Side-chain changes in a minibinder for an Actinoplanes NTF2 family protein

The target is a nuclear transport factor 2 (NTF2) family protein from Actinoplanes, possibly a single domain of it. Its site spans helices, strands and loops. All structures and outcomes here are computed, not measured, and may be mistaken.

Target sequence: MTGAYPEILSRYFSSVERCDLDDLATCFGDDATLTDDGRTYHGREQIVAWRRKAGKAYEFIVEVLDWQQAEDGSYVVATNVASTVSGEPVGLMFRFTVRDQLISSLQIAP

Starting binder, 72 residues: SEEEDEREIERLRELFRAIPDDRDEIREILERVARESTSPLVDSFLIQYAAEMGNSALVFQLMAIVAEKRAQ

This is the structural model for those sequences.
């Protein structure tokens, strides 16, 4: 059976594109984690704080290049991210686990 | 000019090689140059350098700084 791309991932990327921190917070379970640069952020509040550091109110374009579901059930999504005002996209890899139709963990790496 | 931009990029590479593993100092320099630069080529270099460091938050942060700068 082919795996389906979970709707919660599309919602997450939409929240990133719109810089919508409230919507982003609701994408995660209460006990979810986010890992970036070797640091782990626990719970919605820390995850929102992590995202807020990335700056204010500029829309991004997230182009999903490819995705797959690994044997452990996680979703690995390759993207190009760019700002709507500036130039060259940057590749980012997102690894999600999903529980109860919410993100339970996210690891981001360039 | 493109030649001036390429010299600035090389200067930054040399500077970063000379700084021992002080990721906070490199981050601060990247942020400062992003705010001050008028060059799309330099801007792209800063963002790419943050990606090479493995720091996704910094990539987003630099993209936001560049976007804000250009919107003014």
């Amino acid at each position: 059976m082919t795996g389906a791309y979970p709707e919660i991932l599309s919602r997450y990327f939409s929240s990133v594109e719109r810089c919508d921190l409230d919507d982003l917070a609701t994408c995660f379970g209460d006990d979810a984690t986010l890992t970036d640069d070797g640091r782990t952020y626990h719970g919605r509040e820390q995850i929102v704080a992590w995202r807020r550091k990335a700056g204010k109110a500029y829309e991004f374009i997230v182009e999903v290049l490819d995705w797959q579901q690994a044997e452990d059930g996680s979703y690995v999504v390759a993207t190009n991210v760019a700002s709507t005002v500036s130039g060259e996209p940057v590749g980012l890899m997102f690894r999600f686990t999903v529980r109860d139709q919410l993100i339970s963990s996210l690891q981001i790496a360039p | 000019s493109e030649e001036e931009d390429e010299r600035e990029i090389e200067r930054l590479r040399e500077l970063f090689r000379a700084i021992p593993d002080d990721r906070d100092e490199i981050r601060e320099i990247l942020e400062r140059v992003a705010r001050e630069s008028t060059s799309p080529l330099v801007d792209s270099f800063l963002i790419q350098y943050a990606a090479e460091m493995g720091n996704s938050a910094l990539v987003f942060q630099l993209m936001a700084i560049v976007a804000e700068k250009r919107a003014q």

The binder meets the site mainly through helix 4, which runs from the target's Asp36, past Trp50, Phe60 and Val90, to Tyr58 and Val85. Each variant is built on the baseline, the best design so far, and compared with it.

Q: How does V59L+M63Y+A67I+E68F, all in helix 4, fare?

A: It comes out far behind in the prediction. In the baseline, Val59 and Met63 share the target's Val90, Ala67 meets its Tyr58 and Val85, and Glu68 also rests on Tyr58. Every replacement is larger, and the variant cannot be placed reliably. Crowding is plausible, though no single change can be blamed.

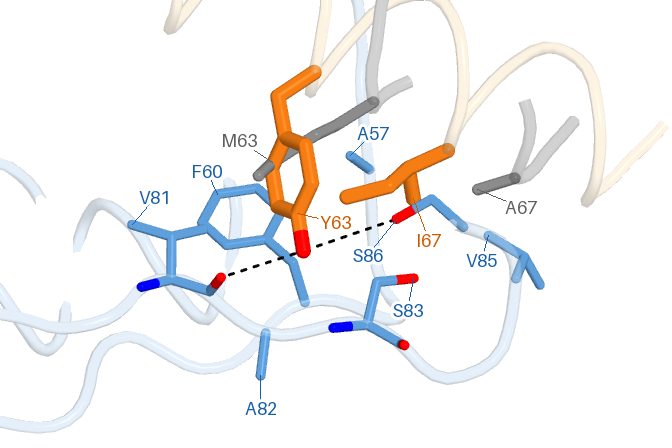
M63Y and A67I near the target's Phe60, Val81 and Val85, with old side chains gray, new ones orange and target residues blue. Dashes in these pictures mark polar contacts in a single prediction; a bond that most other predictions lack is treated as absent in the text.

Q: What does N55E+S56R+V59A+A67H do?

A: It ranks far worse, and the modelled binder sits differently. Asn55, in the loop before helix 4, and Ser56 had hydrogen-bonded to the target's Asp37 and Asp36. Glu55 finds no lasting partner, perhaps repelled by those acids. Arg56 pairs with the target's Glu17, Ala59 leaves its Val90, and His67 bonds to its Gly87 backbone. These new contacts apparently cannot replace the old ones.

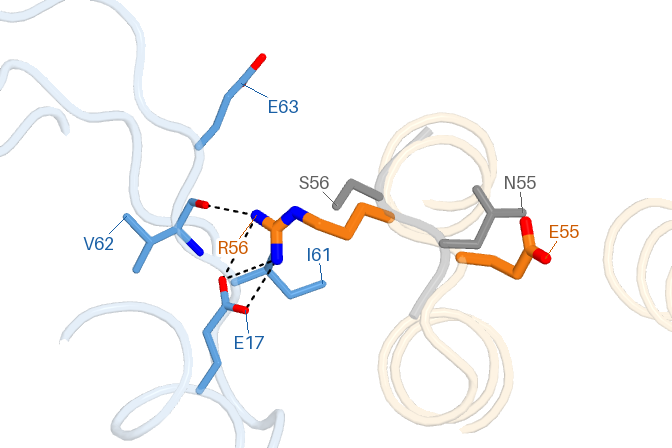
S56R and N55E with the target's Glu17, Ile61, Val62 and Glu63, the old binder overlaid on the variant's pose.

Q: What happens with S44N+G54W+V59W+F60M?

A: Binding is much less likely, by the model, and no trustworthy placement emerges. Ser44 in helix 3 had only grazed the target's Glu88, and loop residue Gly54 its Asp36, Asp37 and Pro110. Val59 had met the target's Val90, and the binder's Phe60 a hydrophobic patch including Val16 and Leu92. The bulky tryptophans may not fit, but their effects are not isolated.

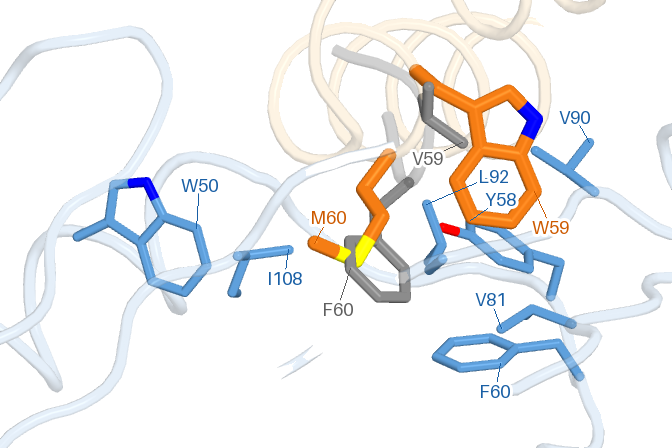
F60M and V59W near the target's Trp50, Phe60, Val90 and Leu92.

Q: How does S56Y+A64W, in helix 4, compare?

A: Predicted affinity decreases. Tyr56 reaches the target's Leu92, Met93 and Phe94 and keeps the backbone hydrogen bond to Asp36, but loses the one serine's side chain made. Trp64 leans on the target's Tyr58, which alanine only brushed. The binder's Ala51, Val59 and Ala71 lose contacts, so the rings may gain their grip at the expense of the fit elsewhere.

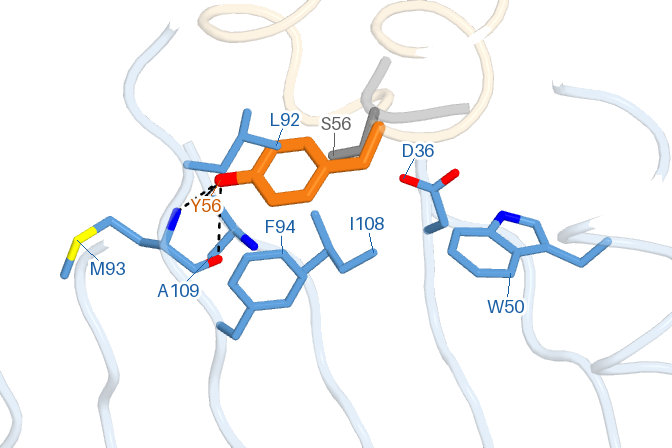
S56Y among the target's Asp36, Leu92, Met93, Phe94 and Ile108.

Q: Where does S56A+A57S+F60A+R70M, all in helix 4, rank?

A: It ranks worse in the prediction. The side-chain hydrogen bond to the target's Asp36 simply moves from binder position 56 to 57. Ala60 is too short to reach the target's Val16 and Leu92, and Met70 only skims the Val85 that arginine lay against. Thinner hydrophobic contact is a likely cost.

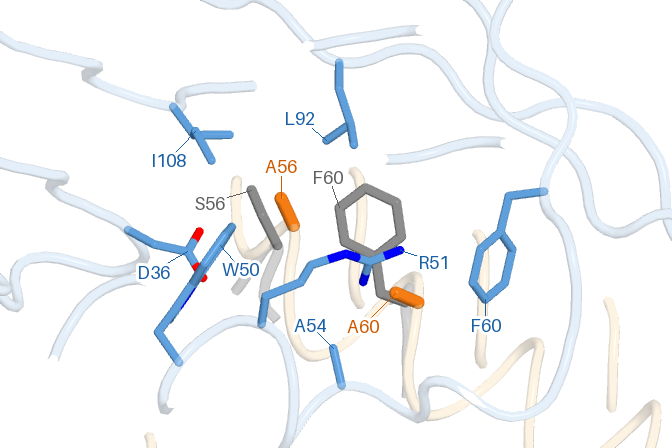
S56A and F60A with the target's Asp36, Ala54, Phe60 and Leu92.

Q: What is the effect of V59F+A71L in helix 4?

A: The modelled interface deteriorates. Phe59 adds the target's Val81 and Leu92 to valine's Val90 contact, and Leu71 meets its Tyr58 as alanine did. The binder's Met63 loses Val90 and its Ala51 loses Pro110, so the ring may displace its neighbours, though the contacts give no clear cause.

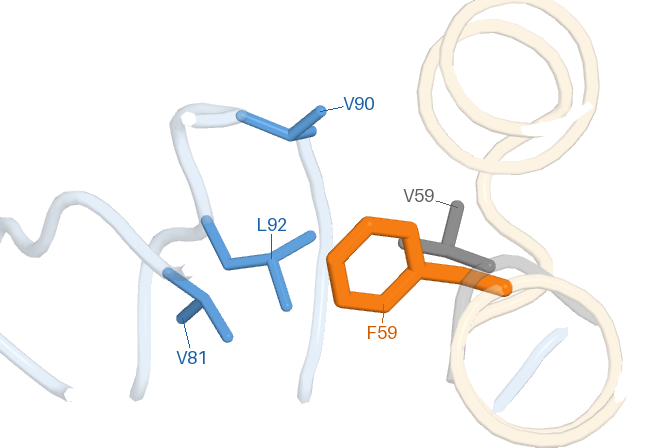
V59F beside the target's Val81, Val90 and Leu92.

Q: How does R23H+E68P do?

A: It falls behind in the prediction. In helix 2, Arg23's salt bridge to the target's Asp37 becomes a hydrogen bond from the usually uncharged histidine. Pro68 still touches the target's Tyr58, but proline tends to distort helices, and nearby binder residue Ala71 loses that tyrosine. Either change could be responsible.

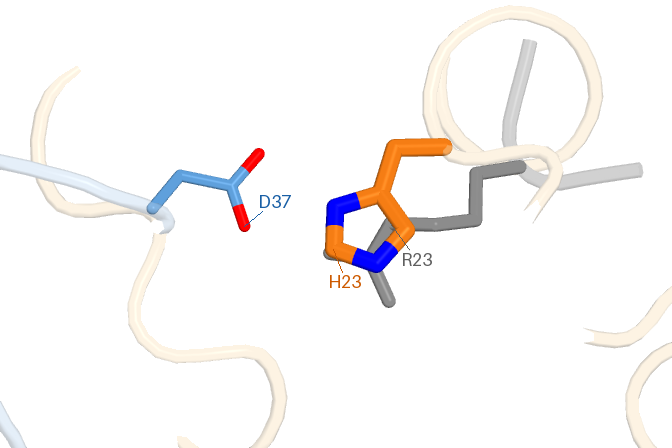
R23H beside the target's Asp37.

Q: What comes of A51G+A57I+F60K+Q61I?

A: Predicted affinity increases, and this variant becomes the baseline. In helix 4, Ile57 keeps alanine's backbone bond to the target's Asp36 and its contact with Trp50, adding Arg51 and Ala54. Ile61 extends glutamine's Ala54 contact to Lys53. Lys60 gives up the target's Ala54 and Leu92 but lies against its Val16 and Phe60, presumably through its hydrocarbon stem. Gly51, in helix 3, only grazes the Pro110 that alanine rested on.

The binder's Asp24 also gains a salt bridge to the target's Arg39. Fuller hydrophobic cover of the target's helix may explain the gain, but the credit belongs to the set.

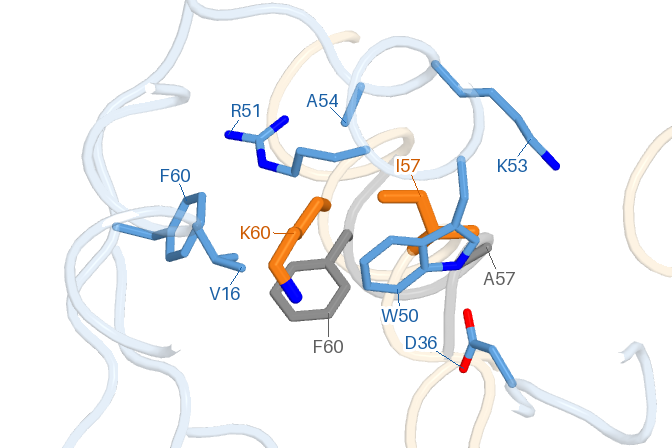
A57I and F60K with the target's Val16, Trp50, Arg51, Ala54 and Phe60.

Q: How does R23M+I47V compare?

A: The model finds it far less likely to bind and cannot settle on a placement. Methionine has no charge to continue Arg23's salt bridge with the target's Asp37. In helix 3, valine shortens Ile47, which lay against the target's Val85 and Ser86. Weakening both flanks together may be too much.

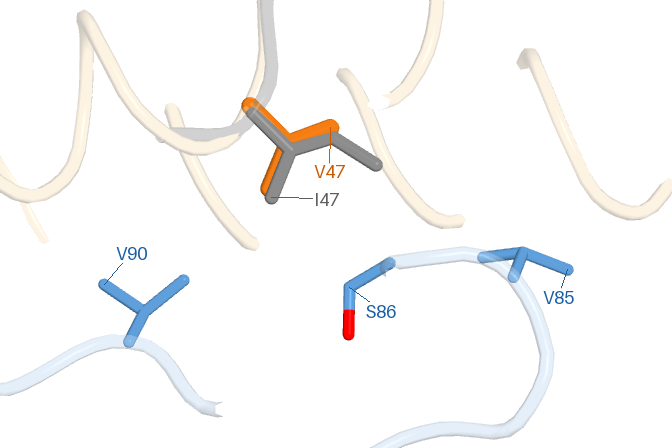
I47V near the target's Val85, Ser86 and Val90, the variant overlaid on the baseline's pose.

Q: What does I26Q+S44N do?

A: It comes out ahead in the prediction, and both changes join the baseline. Position 26, in helix 2, has no lasting target contact with either residue. Ser44 had hydrogen-bonded to the backbone of the target's Ser86, and the longer Asn44 bonds to that of Gly87. The amide may suit this loop better, although an indirect effect of Gln26 is possible. S44N also appeared in the variant with two new tryptophans, so it guarantees nothing alone.

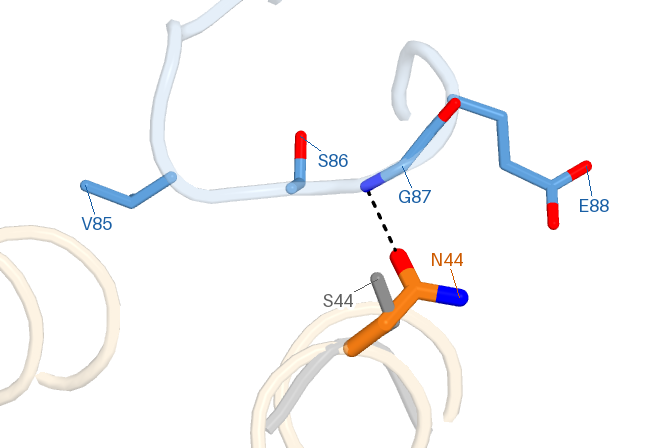
S44N beside the target's loop from Val85 to Glu88.

Q: What happens with R32E+A64G?

A: The predicted ranking is about level, and the baseline stays. Position 32, in helix 2, stays off the target with either charge. Ala64 only brushed the target's Ala54 and Tyr58, and glycine still brushes Tyr58. Neither original side chain seems to contribute much.

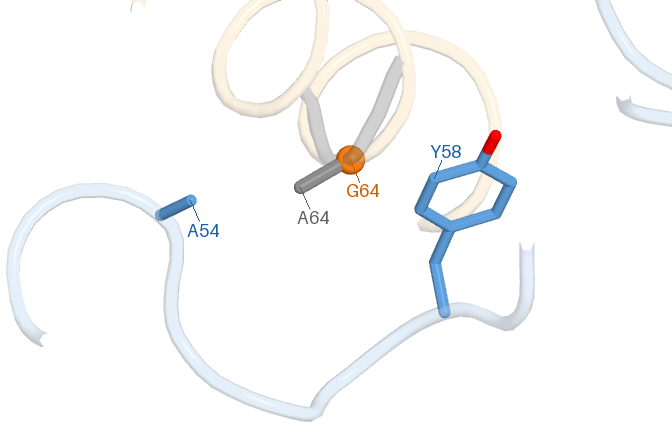
A64G near the target's Ala54 and Tyr58.

Q: Where does E52R+M63F rank?

A: Far worse, by the model. Position 52, in helix 3, just skims the target's Pro110 before and after. Met63 fitted against the target's Val81, Ser83 and Val85, whereas Phe63 keeps Ser83 and shifts to Ala82 and Val90. The binder's Ile47 also loses Ser86, and its Lys60 loses Val16. A rigid ring may fit less well than flexible methionine, though the charge reversal could contribute.

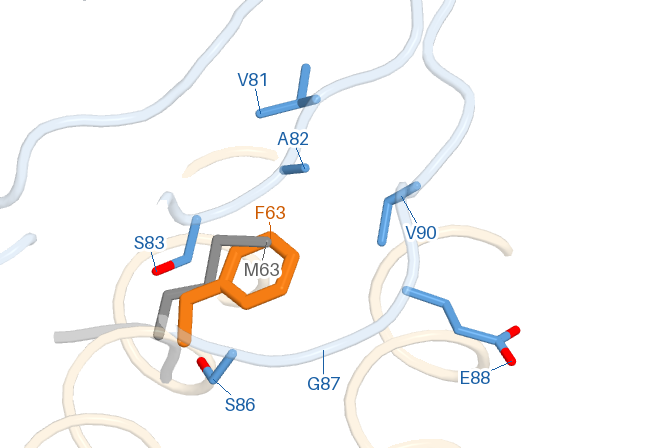
M63F among the target's Val81, Ala82, Ser83 and Val90.

Q: What is the effect of D24L+I61H?

A: Predicted affinity decreases sharply, with no dependable placement. Leucine cannot keep Asp24's salt bridge from helix 2 to the target's Arg39, and histidine puts a polar ring where Ile61 covered the target's Lys53 and Ala54. Either loss might matter.

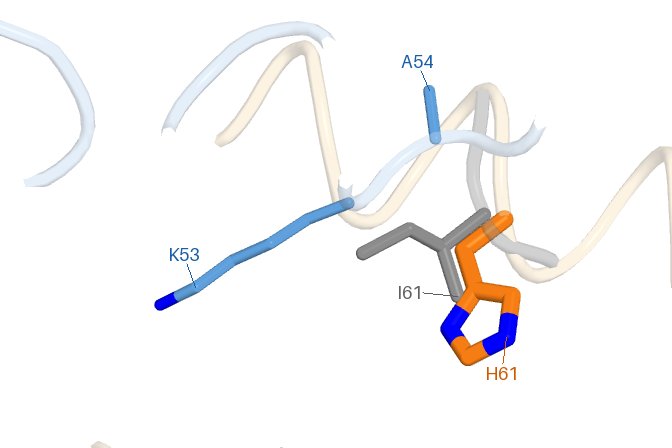
I61H beside the target's Lys53 and Ala54.

Q: How does N44Q+G54K+I57S+A64G fare?

A: It lands far behind in the prediction, and its position on the target is uncertain. Glutamine lengthens the side chain that bonded to the target's Gly87, lysine adds bulk where Gly54 sat close to its Asp36 and Pro110, and serine removes Ile57's hydrophobic bulk beside its Trp50. A64G was tolerated earlier, so the other changes are likelier causes.

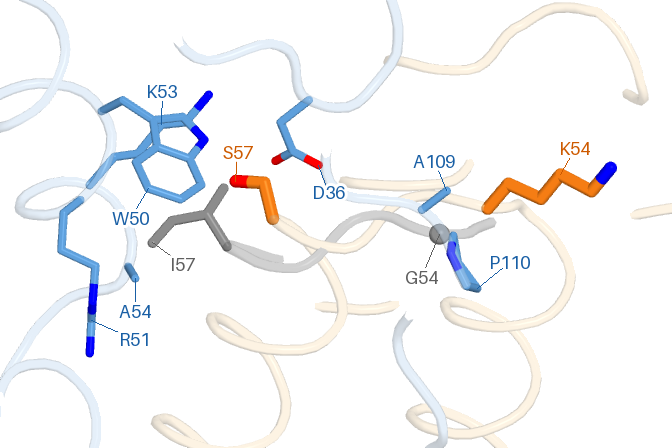
I57S and G54K near the target's Asp36, Trp50, Ala54 and Pro110.

Q: What comes of R23K+E52R+V66D+R70I?

A: The modelled interface deteriorates. Lys23 preserves the salt bridge to the target's Asp37, and Arg52 remains marginal by its Pro110. In helix 4, Ile70 keeps arginine's contact with the target's Val85, but Asp66 trades valine's contact there for a hydrogen bond to Ser86. The binder's Met63 also loses Val85, suggesting a cost to uncovering this hydrophobic residue.

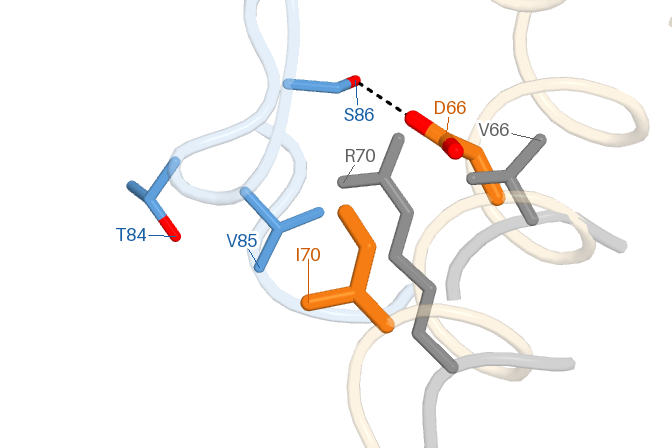
R70I and V66D with the target's Thr84, Val85 and Ser86.

Q: How does E52R+I57N+I61Y+A64G do?

A: It is less likely to bind, by the model. Asn57 adds a hydrogen bond to the backbone of the target's Trp50 but loses Arg51, and Tyr61 keeps its Ala54 but loses Lys53. Gly64 gains a backbone bond to the target's Tyr58, while Arg52 stays peripheral. The new bonds may not repay the lost isoleucine contacts, though E52R is never tested alone.

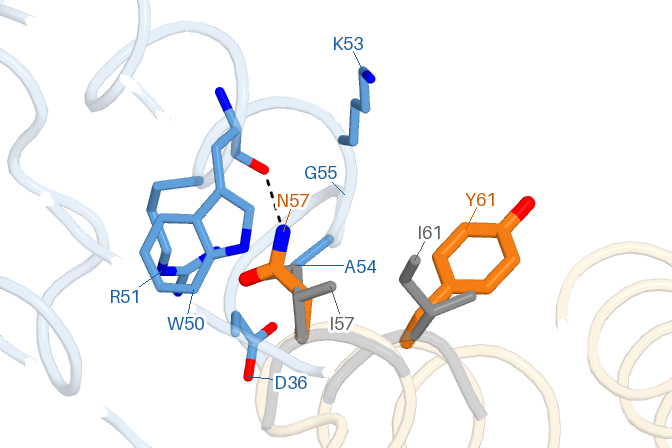
I57N and I61Y with the target's Trp50, Arg51, Lys53 and Ala54.

The best design overall carries I26Q+S44N+A51G+A57I+F60K+Q61I. It ranks far better than the start in the prediction, with a confidently modelled interface.

Final sequence: SEEEDEREIERLRELFRAIPDDRDEQREILERVARESTSPLVDNFLIQYAGEMGNSILVKILMAIVAEKRAQ

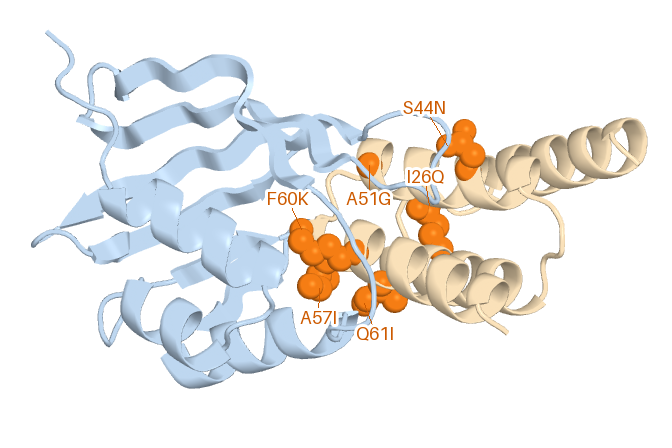
The whole final complex, with the target pale blue, the binder pale orange and side chains that differ from the start as orange spheres.

Because changes always came in groups, preferences at single positions are inferences. Along helix 4, the predictions favor moderately sized hydrophobic side chains: Ile57 and Ile61 over the target's helix from Trp50 to Ala54, Val59 at its Val90, and Met63 and Val66 at its Val85. Position 60 seems to need reach toward the target's Val16, which lysine can supply.

Around this core, they favor matched polar partners. The binder's Arg23 and Asp24 pair with the target's Asp37 and Arg39, and its Asn55 and small Ser56 hydrogen-bond to Asp37 and Asp36. From helix 3, the binder's Asn44, Ile47 and Gln48 hold the target's loop from Val85 to Glu88.

The predictions argue against replacing the binder's Gly54 with a large residue, putting aromatic rings at 56, 59, 61 or 63, swapping Ile57 or Val66 for polar residues, and removing the charges at 23 or 24. Extra contacts at one position are no assurance of a better modelled fit overall.